# Mutating an antibody Fv against Cas2

Our target is the CRISPR-associated endoribonuclease Cas2 from Halarcobacter anaerophilus.

Target sequence: MKKNSFRIMWIIAAFDLPTDTPKERKAYREFRKKLLENGFNMFQFSIYLKHVPTFAKAKAVTKKIEKDIPKDGSVVFFYLTDKQFGMTDNFIGEKKSNDELPQHTQLLMF

Starting heavy and light chains: VH: QVQLVQSGGGVVQPRRSLRLSCAASGFTFSKYDMHWVRQAPGKGLEWVAVIDSLRGTTYYADSVKGRFTVSRDNSKNTLYLQMNSLRAEDTSVYYCARRIVLRLSDGTLANALDTWGQGTLVTVSS VL: QPVLTQPPSASGSPGQRVTISCSGSSSNIGVNGVNWYQQLPGTAPKLLIYSNNNRASGVPDRFSGSKSGTSASLAISGLQSEDEAVYYCAAFGDTPTDAVVFGGGTKLTVL

The predicted pose of the binder on its target:
């Protein structure tokens, strides 16, 4: 029986990493891999999202990732409750046809 | 009905410039990343450029970096590709495409280019 | 620059099943999944399959997709003459300078 999951959080990793040189692209790929290994998903090339059960868990995840932030860039982590994240956008029309895309939510920010 | 309608192509001489347009309708244009993809005659698809929806950050394929500029005007629902210093190898049909992000039932995110413009031919020849 | 690998051609007779393969890497298909596009002669590409095995709106259920590790497959059962097209696999890449990686395309001929 689960009663206390309404404290669900999102981490938004927003980053600005250079990609002009092979060394910079390698650093980008390695940081991206670290995000993916920690359960983040790509929203945009510079914005990755992770859904976590609590703020304490969110901070633990980002603290682990901080060790691998490339020197030549910046990374910002935003922490949103599930309610706050739902407020950013969500304009998906209801679909009832078998010939349409599955009912996956189009994710829009801002 | 989501739609992308392209214009601005044609025949140009090498080292000259051309601007392509892609007019969007049926969706909130400002909320979507937009891409350019090209296809040389008889060849496959090649990604060219992207402009994101949040910060307007642009990225380019190495083959066009420094020569092409992608931009958007959200008040006109229009995407642009400014092509400078054109070369014969830039001869292609140019497509604009919208990127969607879907949250799947397992909570992961899927990305796709779901809607494409009709294509605009650019021919670079002397 | 990363490239997804597809056979250049495939063929089948009406009613048959055809499979088109696509090979990528852990940095694209392995983590971002695969999309499939159909390009009919003289037209723009059309999204056919997204996220490995989800059909886009209006796509008949005789089109199906699958992924195993870094490889993907598009299957077309009950082949029809209107299926004659070029099919592209695609995946989002691991850097923004290779944002979308396409396969070379497979020209499907219906005999």
């Amino acid at each position: 029986m689960k009663k206390n999951s309404f404290r669900i959080m999102w981490i938004i990793a927003a980053f600005d990493l250079p990609t002009d040189t092979p060394k910079e692209r390698k650093a980008y790929r390695e940081f991206r891999k670290k995000l993916l290994e920690n359960g983040f998903n790509m929203f945009q090339f510079s914005i990755y999202l992770k859904h976590v059960p609590t703020f304490a868990k969110a901070k633990a995840v980002t603290k682990k990732i901080e060790k691998d932030i490339p020197k030549d860039g910046s990374v910002v982590f935003f922490y949103l409750t599930d309610k706050q994240f739902g407020m950013t956008d969500n304009f998906i029309g209801e679909k009832k046809s078998n010939d349409e895309l599955p009912q996956h939510t189009q994710l829009l920010m801002f | 009905q989501v739609q992308l309608v392209q214009s601005g192509g044609g025949v140009v001489q090498p080292r000259r410039s051309l601007r392509l347009s892609c007019a969007a309708s049926g969706f909130t244009f400002s909320k979507y990343d937009m891409h350019w993809v090209r296809q040389a005659p008889g060849k496959g698809l090649e990604w060219v450029a992207v402009i994101d929806s949040l910060r307007g950050t642009t990225y380019y394929a190495d083959s066009v970096k420094g020569r092409f500029t992608v931009s958007r005007d959200n008040s006109k629902n229009t995407l642009y590709l400014q092509m400078n210093s054109l070369r014969a190898e830039d001869t292609s049909v140019y497509y604009c495409a919208r990127r969607i992000v879907l949250r799947l039932s397992d909570g992961t995110l899927a990305n796709a280019l779901d809607t494409w413009g009709q294509g605009t031919l650019v021919t670079v020849s002397s | 620059q990363p490239v997804l690998t597809q056979p250049p051609s495939a063929s089948g007779s009406p009613g048959q099943r055809v499979t088109i393969s696509c090979s990528g890497s852990s940095s694209n298909i392995g983590v971002n999944g695969v999309n499939w596009y159909q390009q009919l002669p003289g037209t723009a590409p059309k999204l056919l399959i997204y996220s490995n095995n989800n059909r886009a709106s209006g796509v008949p259920d005789r089109f199906s997709g699958s992924k195993s590790g870094t490889s993907a497959s598009l299957a077309i059962s009950g082949l029809q003459s209107e299926d004659e097209a070029v099919y592209y696999c695609a995946a989002f890449g691991d850097t923004p300078t290779d944002a979308v990686v396409f396969g070379g395309g497979t020209k499907l001929t219906v005999l």

Every structure and binding effect here is a model prediction, and experiments might show something different.

## Light D94G

We begin with light D94G, numbering each chain sequentially, and the model says the interface stays about as strong. Light Asp94, in CDR-L3, rests against the target's Arg29 and Arg32. Glycine only grazes the surface, but the pose shifts and light Phe92 gains a backbone hydrogen bond to Arg32, perhaps compensating. We keep the starting design as the baseline.

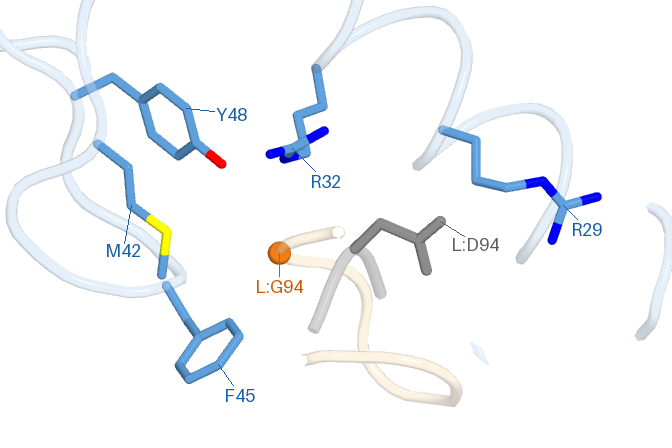
Light D94G near target Arg29 and Arg32, with the old side chain gray, the new one orange and target residues blue. The close-ups each come from a single predicted structure, whose polar contacts are dashed; the text counts only contacts that most of the models share.

## Heavy L109V

The heavy L109V mutant is predicted to bind less tightly than the baseline. Heavy Leu109, in CDR-H3, nestles among the target's Asn41, Phe43, Leu49 and Leu107. With valine, the model cannot place the binder reliably. The shorter side chain probably fails to fill this largely hydrophobic patch, so leucine stays.

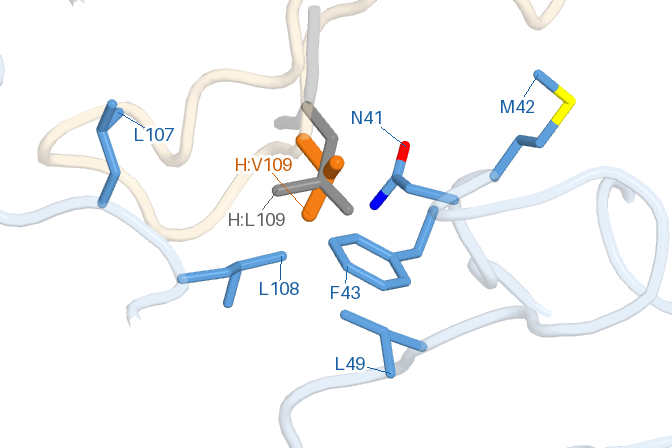
Heavy L109V with target Asn41, Phe43, Leu49 and Leu107.

## Light V31L

Here light V31L raises predicted binding. Both side chains touch the target's helical Leu36 from CDR-L1, and leucine's extra reach may make a snugger hydrophobic fit. That is an inference, since no new partner appears and the heavy chain actually loses some contact with target Gln44 and Phe45. This mutant becomes the baseline.

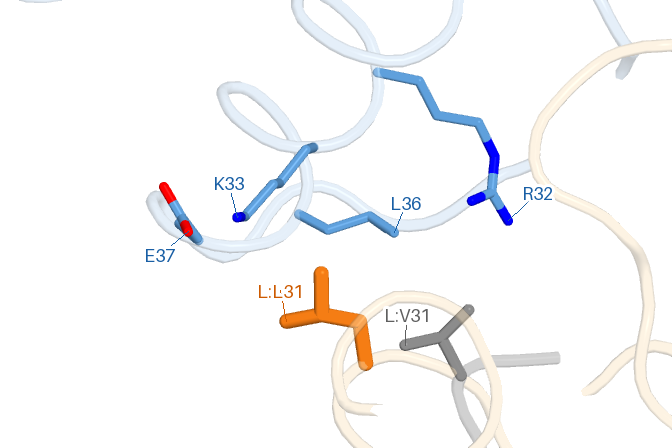
Light V31L with target Lys33, Leu36 and Glu37.

## Heavy R103P

Put simply, heavy R103P should leave the binder sticking much as before. Heavy Arg103, in CDR-H3, lies against the target's Trp10 and Thr105. In a shifted pose, proline meets target Met109 instead, so one contact may stand in for another. The baseline is unchanged.

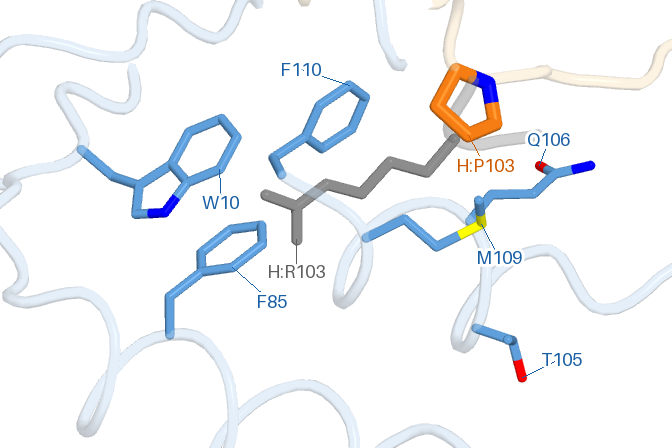
Heavy R103P with target Trp10, Thr105 and Met109.

## Heavy V101W

The model says heavy V101W greatly weakens the interface. Heavy Val101 sits against the target's Phe43, on a strand, and the tryptophan mutant has no dependable pose. Its large ring is probably too bulky for this part of CDR-H3. We keep valine.

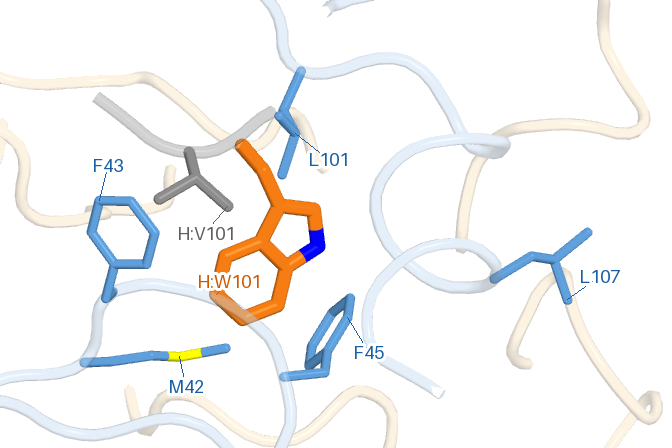
Heavy V101W near target Phe43 and Leu107.

## Heavy L102F

Next door, the heavy L102F mutant is expected to bind about as tightly as the baseline. Heavy Leu102 touches the target's Lys96, whereas phenylalanine finds no lasting partner as the pose moves. That contact seems to matter little, and we leave the mutation behind.

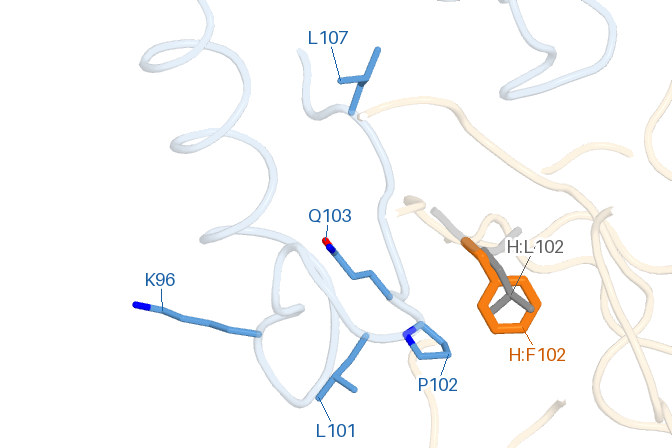
Heavy L102F near target Lys96, Leu101 and Pro102.

## Heavy L104W

Here heavy L104W lowers computed binding. Heavy Leu104, in CDR-H3, only brushes the target's His104. Tryptophan leans on that histidine and hydrogen-bonds to it, and heavy Leu102 reaches it too. These added contacts do not explain the decline. The baseline stands.

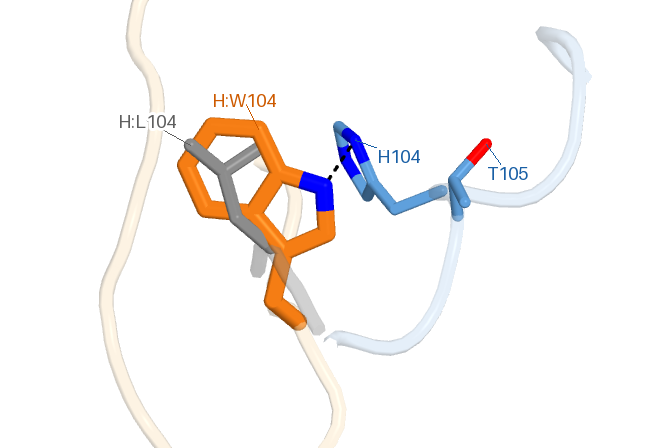
Heavy L104W with target His104 and Thr105.

## Heavy I100N and N111I

In short, heavy I100N with N111I is predicted to make the binder stick far less tightly. Within CDR-H3, Ile100 has no consistent target partner, while Asn111 touches the target's Met42 and hydrogen-bonds to its backbone. The mutant's placement is uncertain. An isoleucine side chain cannot make that bond, but Asn100 might also unsettle the loop, so we cannot assign blame. We keep neither.

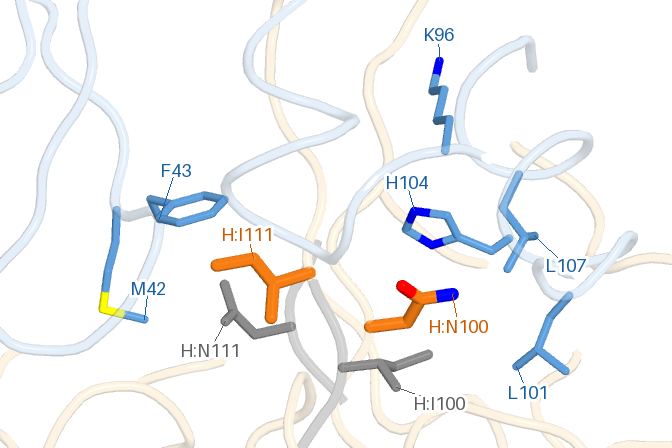
Heavy I100N and N111I near target Met42 and Phe43.

## Heavy R103S and L104E

According to the model, heavy R103S with L104E sharply weakens the interface. Heavy Arg103 contacts target Trp10 and Thr105, and heavy Leu104 skims target His104. The mutant yields no trustworthy pose. Since proline is tolerated at 103, losing arginine is probably not the whole story. Serine, the new negative charge or both could be responsible, and we drop the pair.

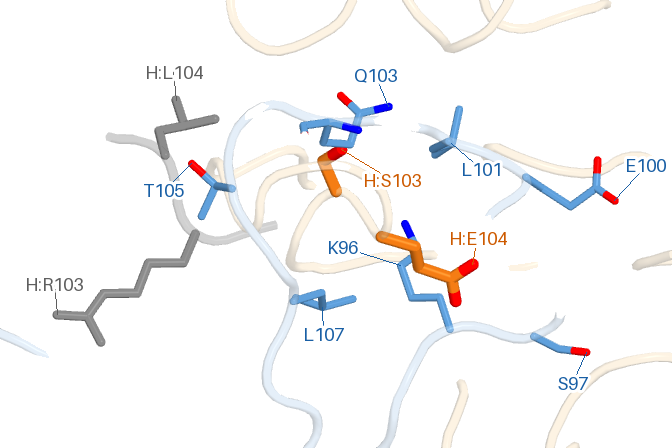
Heavy R103S and L104E, laid onto the baseline's pose, near target Glu100, Thr105 and Leu107.

## Light F92W

The light F92W mutant is predicted to bind more tightly than the baseline. At this CDR-L3 position, both rings lie against the target's Met42, though the pose shifts. Tryptophan's broader face plausibly covers more of the methionine. We carry it forward alongside light V31L.

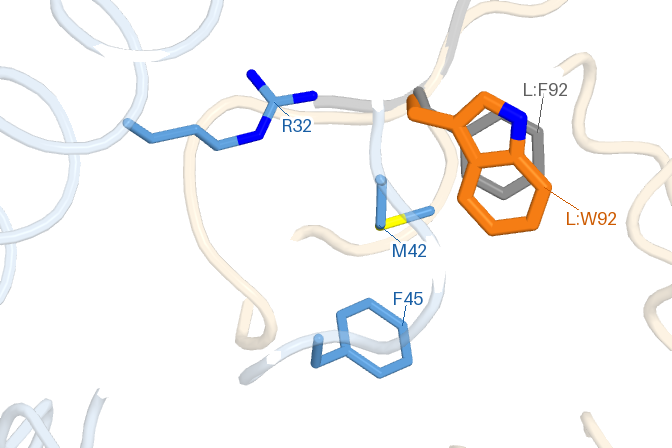
Light F92W with target Arg32, Met42 and Phe45.

## Heavy V50A and light N32D

Here heavy V50A and light N32D together raise predicted binding. In CDR-L1, asparagine's hydrogen bond to the target's Arg32 becomes a salt bridge from aspartate. In CDR-H2, alanine largely gives up valine's contact with target Phe45. As the pose adjusts, light Trp92 reaches Phe45 while light Pro96 leaves it, and the backbone of light Ser27 bonds to Arg32. The charge pairing is an attractive explanation, but neither mutation is tested alone. Both join the baseline.

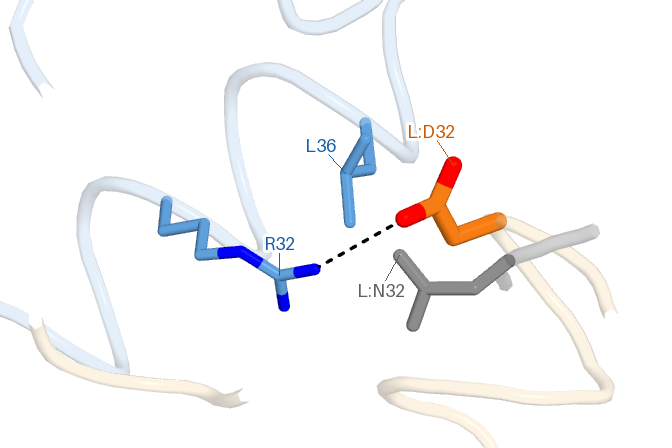
Light N32D with target Arg32 and Leu36.

## Heavy A50P and Y59I

Simply put, heavy A50P with Y59I makes the modelled binder stick far less tightly. In CDR-H2, Tyr59 rests on the target's Phe45 and Ala50 grazes it. Isoleucine and proline both lose touch with that ring, with isoleucine just brushing target Thr19. The shifted pose regains contacts with target Gln44 but breaks light Asp94's salt bridge to Arg32. Lost aromatic packing, proline's rigid backbone or both may be at fault. Neither mutation stays.

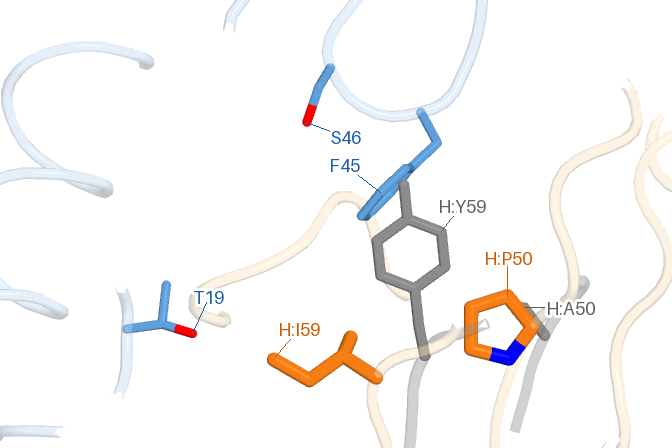
Heavy A50P and Y59I near target Thr19, Phe45 and Ser46.

## Light A99G

The model says light A99G strengthens the interface. Light Ala99, in CDR-L3, touches the target's Phe45, and glycine hardly does. Yet light Pro96 returns to that ring and light Ser26 gains a hydrogen bond to target Lys33, although heavy Val101 loses target Phe43 and light Thr95 loses target Arg29. Removing the methyl group may let the loop settle better. This is our new baseline.

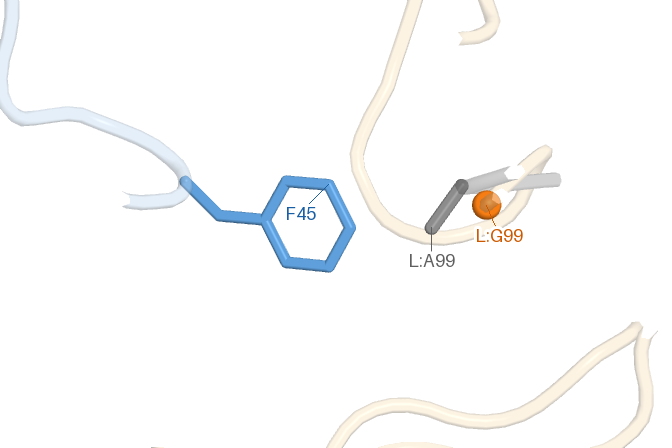
Light A99G beside target Phe45.

## Heavy L102T

We expect the heavy L102T mutant to bind about as tightly as the baseline. Heavy Leu102 now lies against the target's Pro102 and Thr105. In a shifted pose, threonine hydrogen-bonds to the backbone of Thr105 through both its side chain and its own backbone. Those bonds may merely replace ones to water. As with phenylalanine, the position looks tolerant, and we keep leucine.

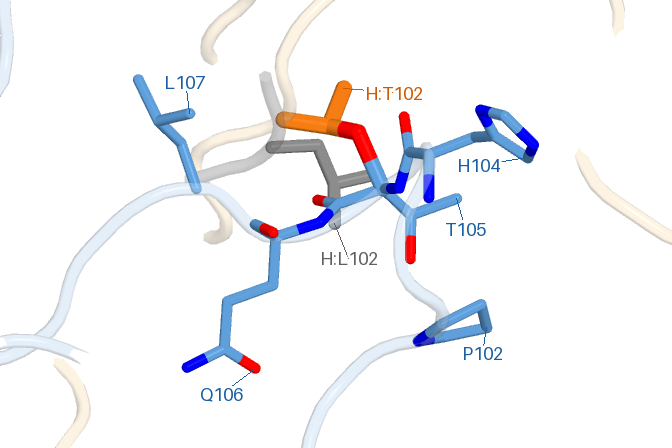
Heavy L102T with target Pro102 and Thr105.

## Heavy L109E and light G93K

Here heavy L109E with light G93K lowers predicted binding steeply. Heavy Leu109 fits against target Asn41, Phe43 and Leu49, with a backbone bond to Asn41, while light Gly93's backbone bonds to target Arg32. The model cannot settle on a pose for the mutant. Glutamate would put charge in a greasy patch, and lysine would bring positive charge near an arginine. Either could hurt, and we discard both.

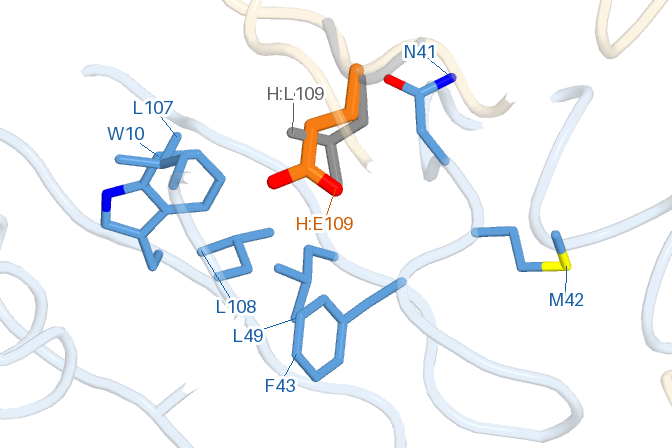
Heavy L109E, laid onto the baseline's pose, with target Asn41, Phe43 and Leu49.

## Light T95S

Put simply, light T95S is expected to loosen the binder's hold. Light Thr95, in CDR-L3, touches the target's helical Arg25 and Tyr28, while serine keeps only Tyr28. Threonine's methyl group probably supplies useful packing, so it stays.

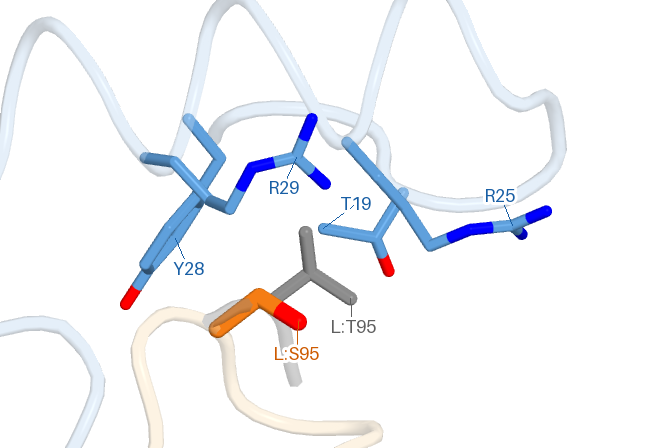
Light T95S with target Arg25, Tyr28 and Arg29.

## The resulting design

Our best design combines heavy V50A with light V31L, N32D, F92W and A99G. It is predicted to bind far better than the start, and the model is confident in its interface.

Final heavy and light chains: VH: QVQLVQSGGGVVQPRRSLRLSCAASGFTFSKYDMHWVRQAPGKGLEWVAAIDSLRGTTYYADSVKGRFTVSRDNSKNTLYLQMNSLRAEDTSVYYCARRIVLRLSDGTLANALDTWGQGTLVTVSS VL: QPVLTQPPSASGSPGQRVTISCSGSSSNIGLDGVNWYQQLPGTAPKLLIYSNNNRASGVPDRFSGSKSGTSASLAISGLQSEDEAVYYCAAWGDTPTDGVVFGGGTKLTVL

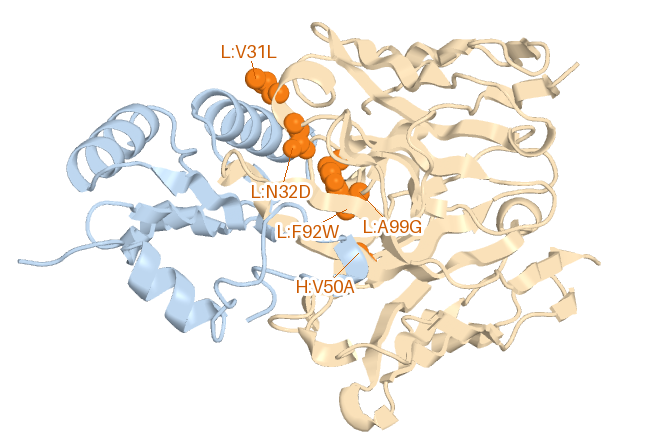
The whole final complex, with the target pale blue, the binder pale orange and side chains that differ from the start as orange spheres.

## What this target wants

The predictions favor a binder that covers the target's Asn41 to Phe45 stretch and the nearby helical face. On the first, they favor leucine at heavy 109 against Phe43 and Leu49, compact valine at heavy 101, and tryptophan at light 92 over Met42. Target Phe45 suits ring-shaped partners, including heavy Tyr59 and light Pro96, with tiny glycine at light 99. Heavy Asn111's bond to the Met42 backbone and the small heavy Ala50 also look worth keeping, though both are changed only in pairs.

On the helical face, the predictions favor leucine at light 31 beside target Leu36 and threonine at light 95 against target Arg25 and Tyr28. Target Arg32 pairs with aspartates at light 32 and 94, although the first arrives with another mutation and the second is dispensable in the starting design.

Heavy 102 tolerates varied side chains without predicted gain. The predictions argue against tryptophan at heavy 101 or 104, against shortening heavy Leu109 or light Thr95 and, more tentatively, against new charges at heavy 104, heavy 109 or light 93.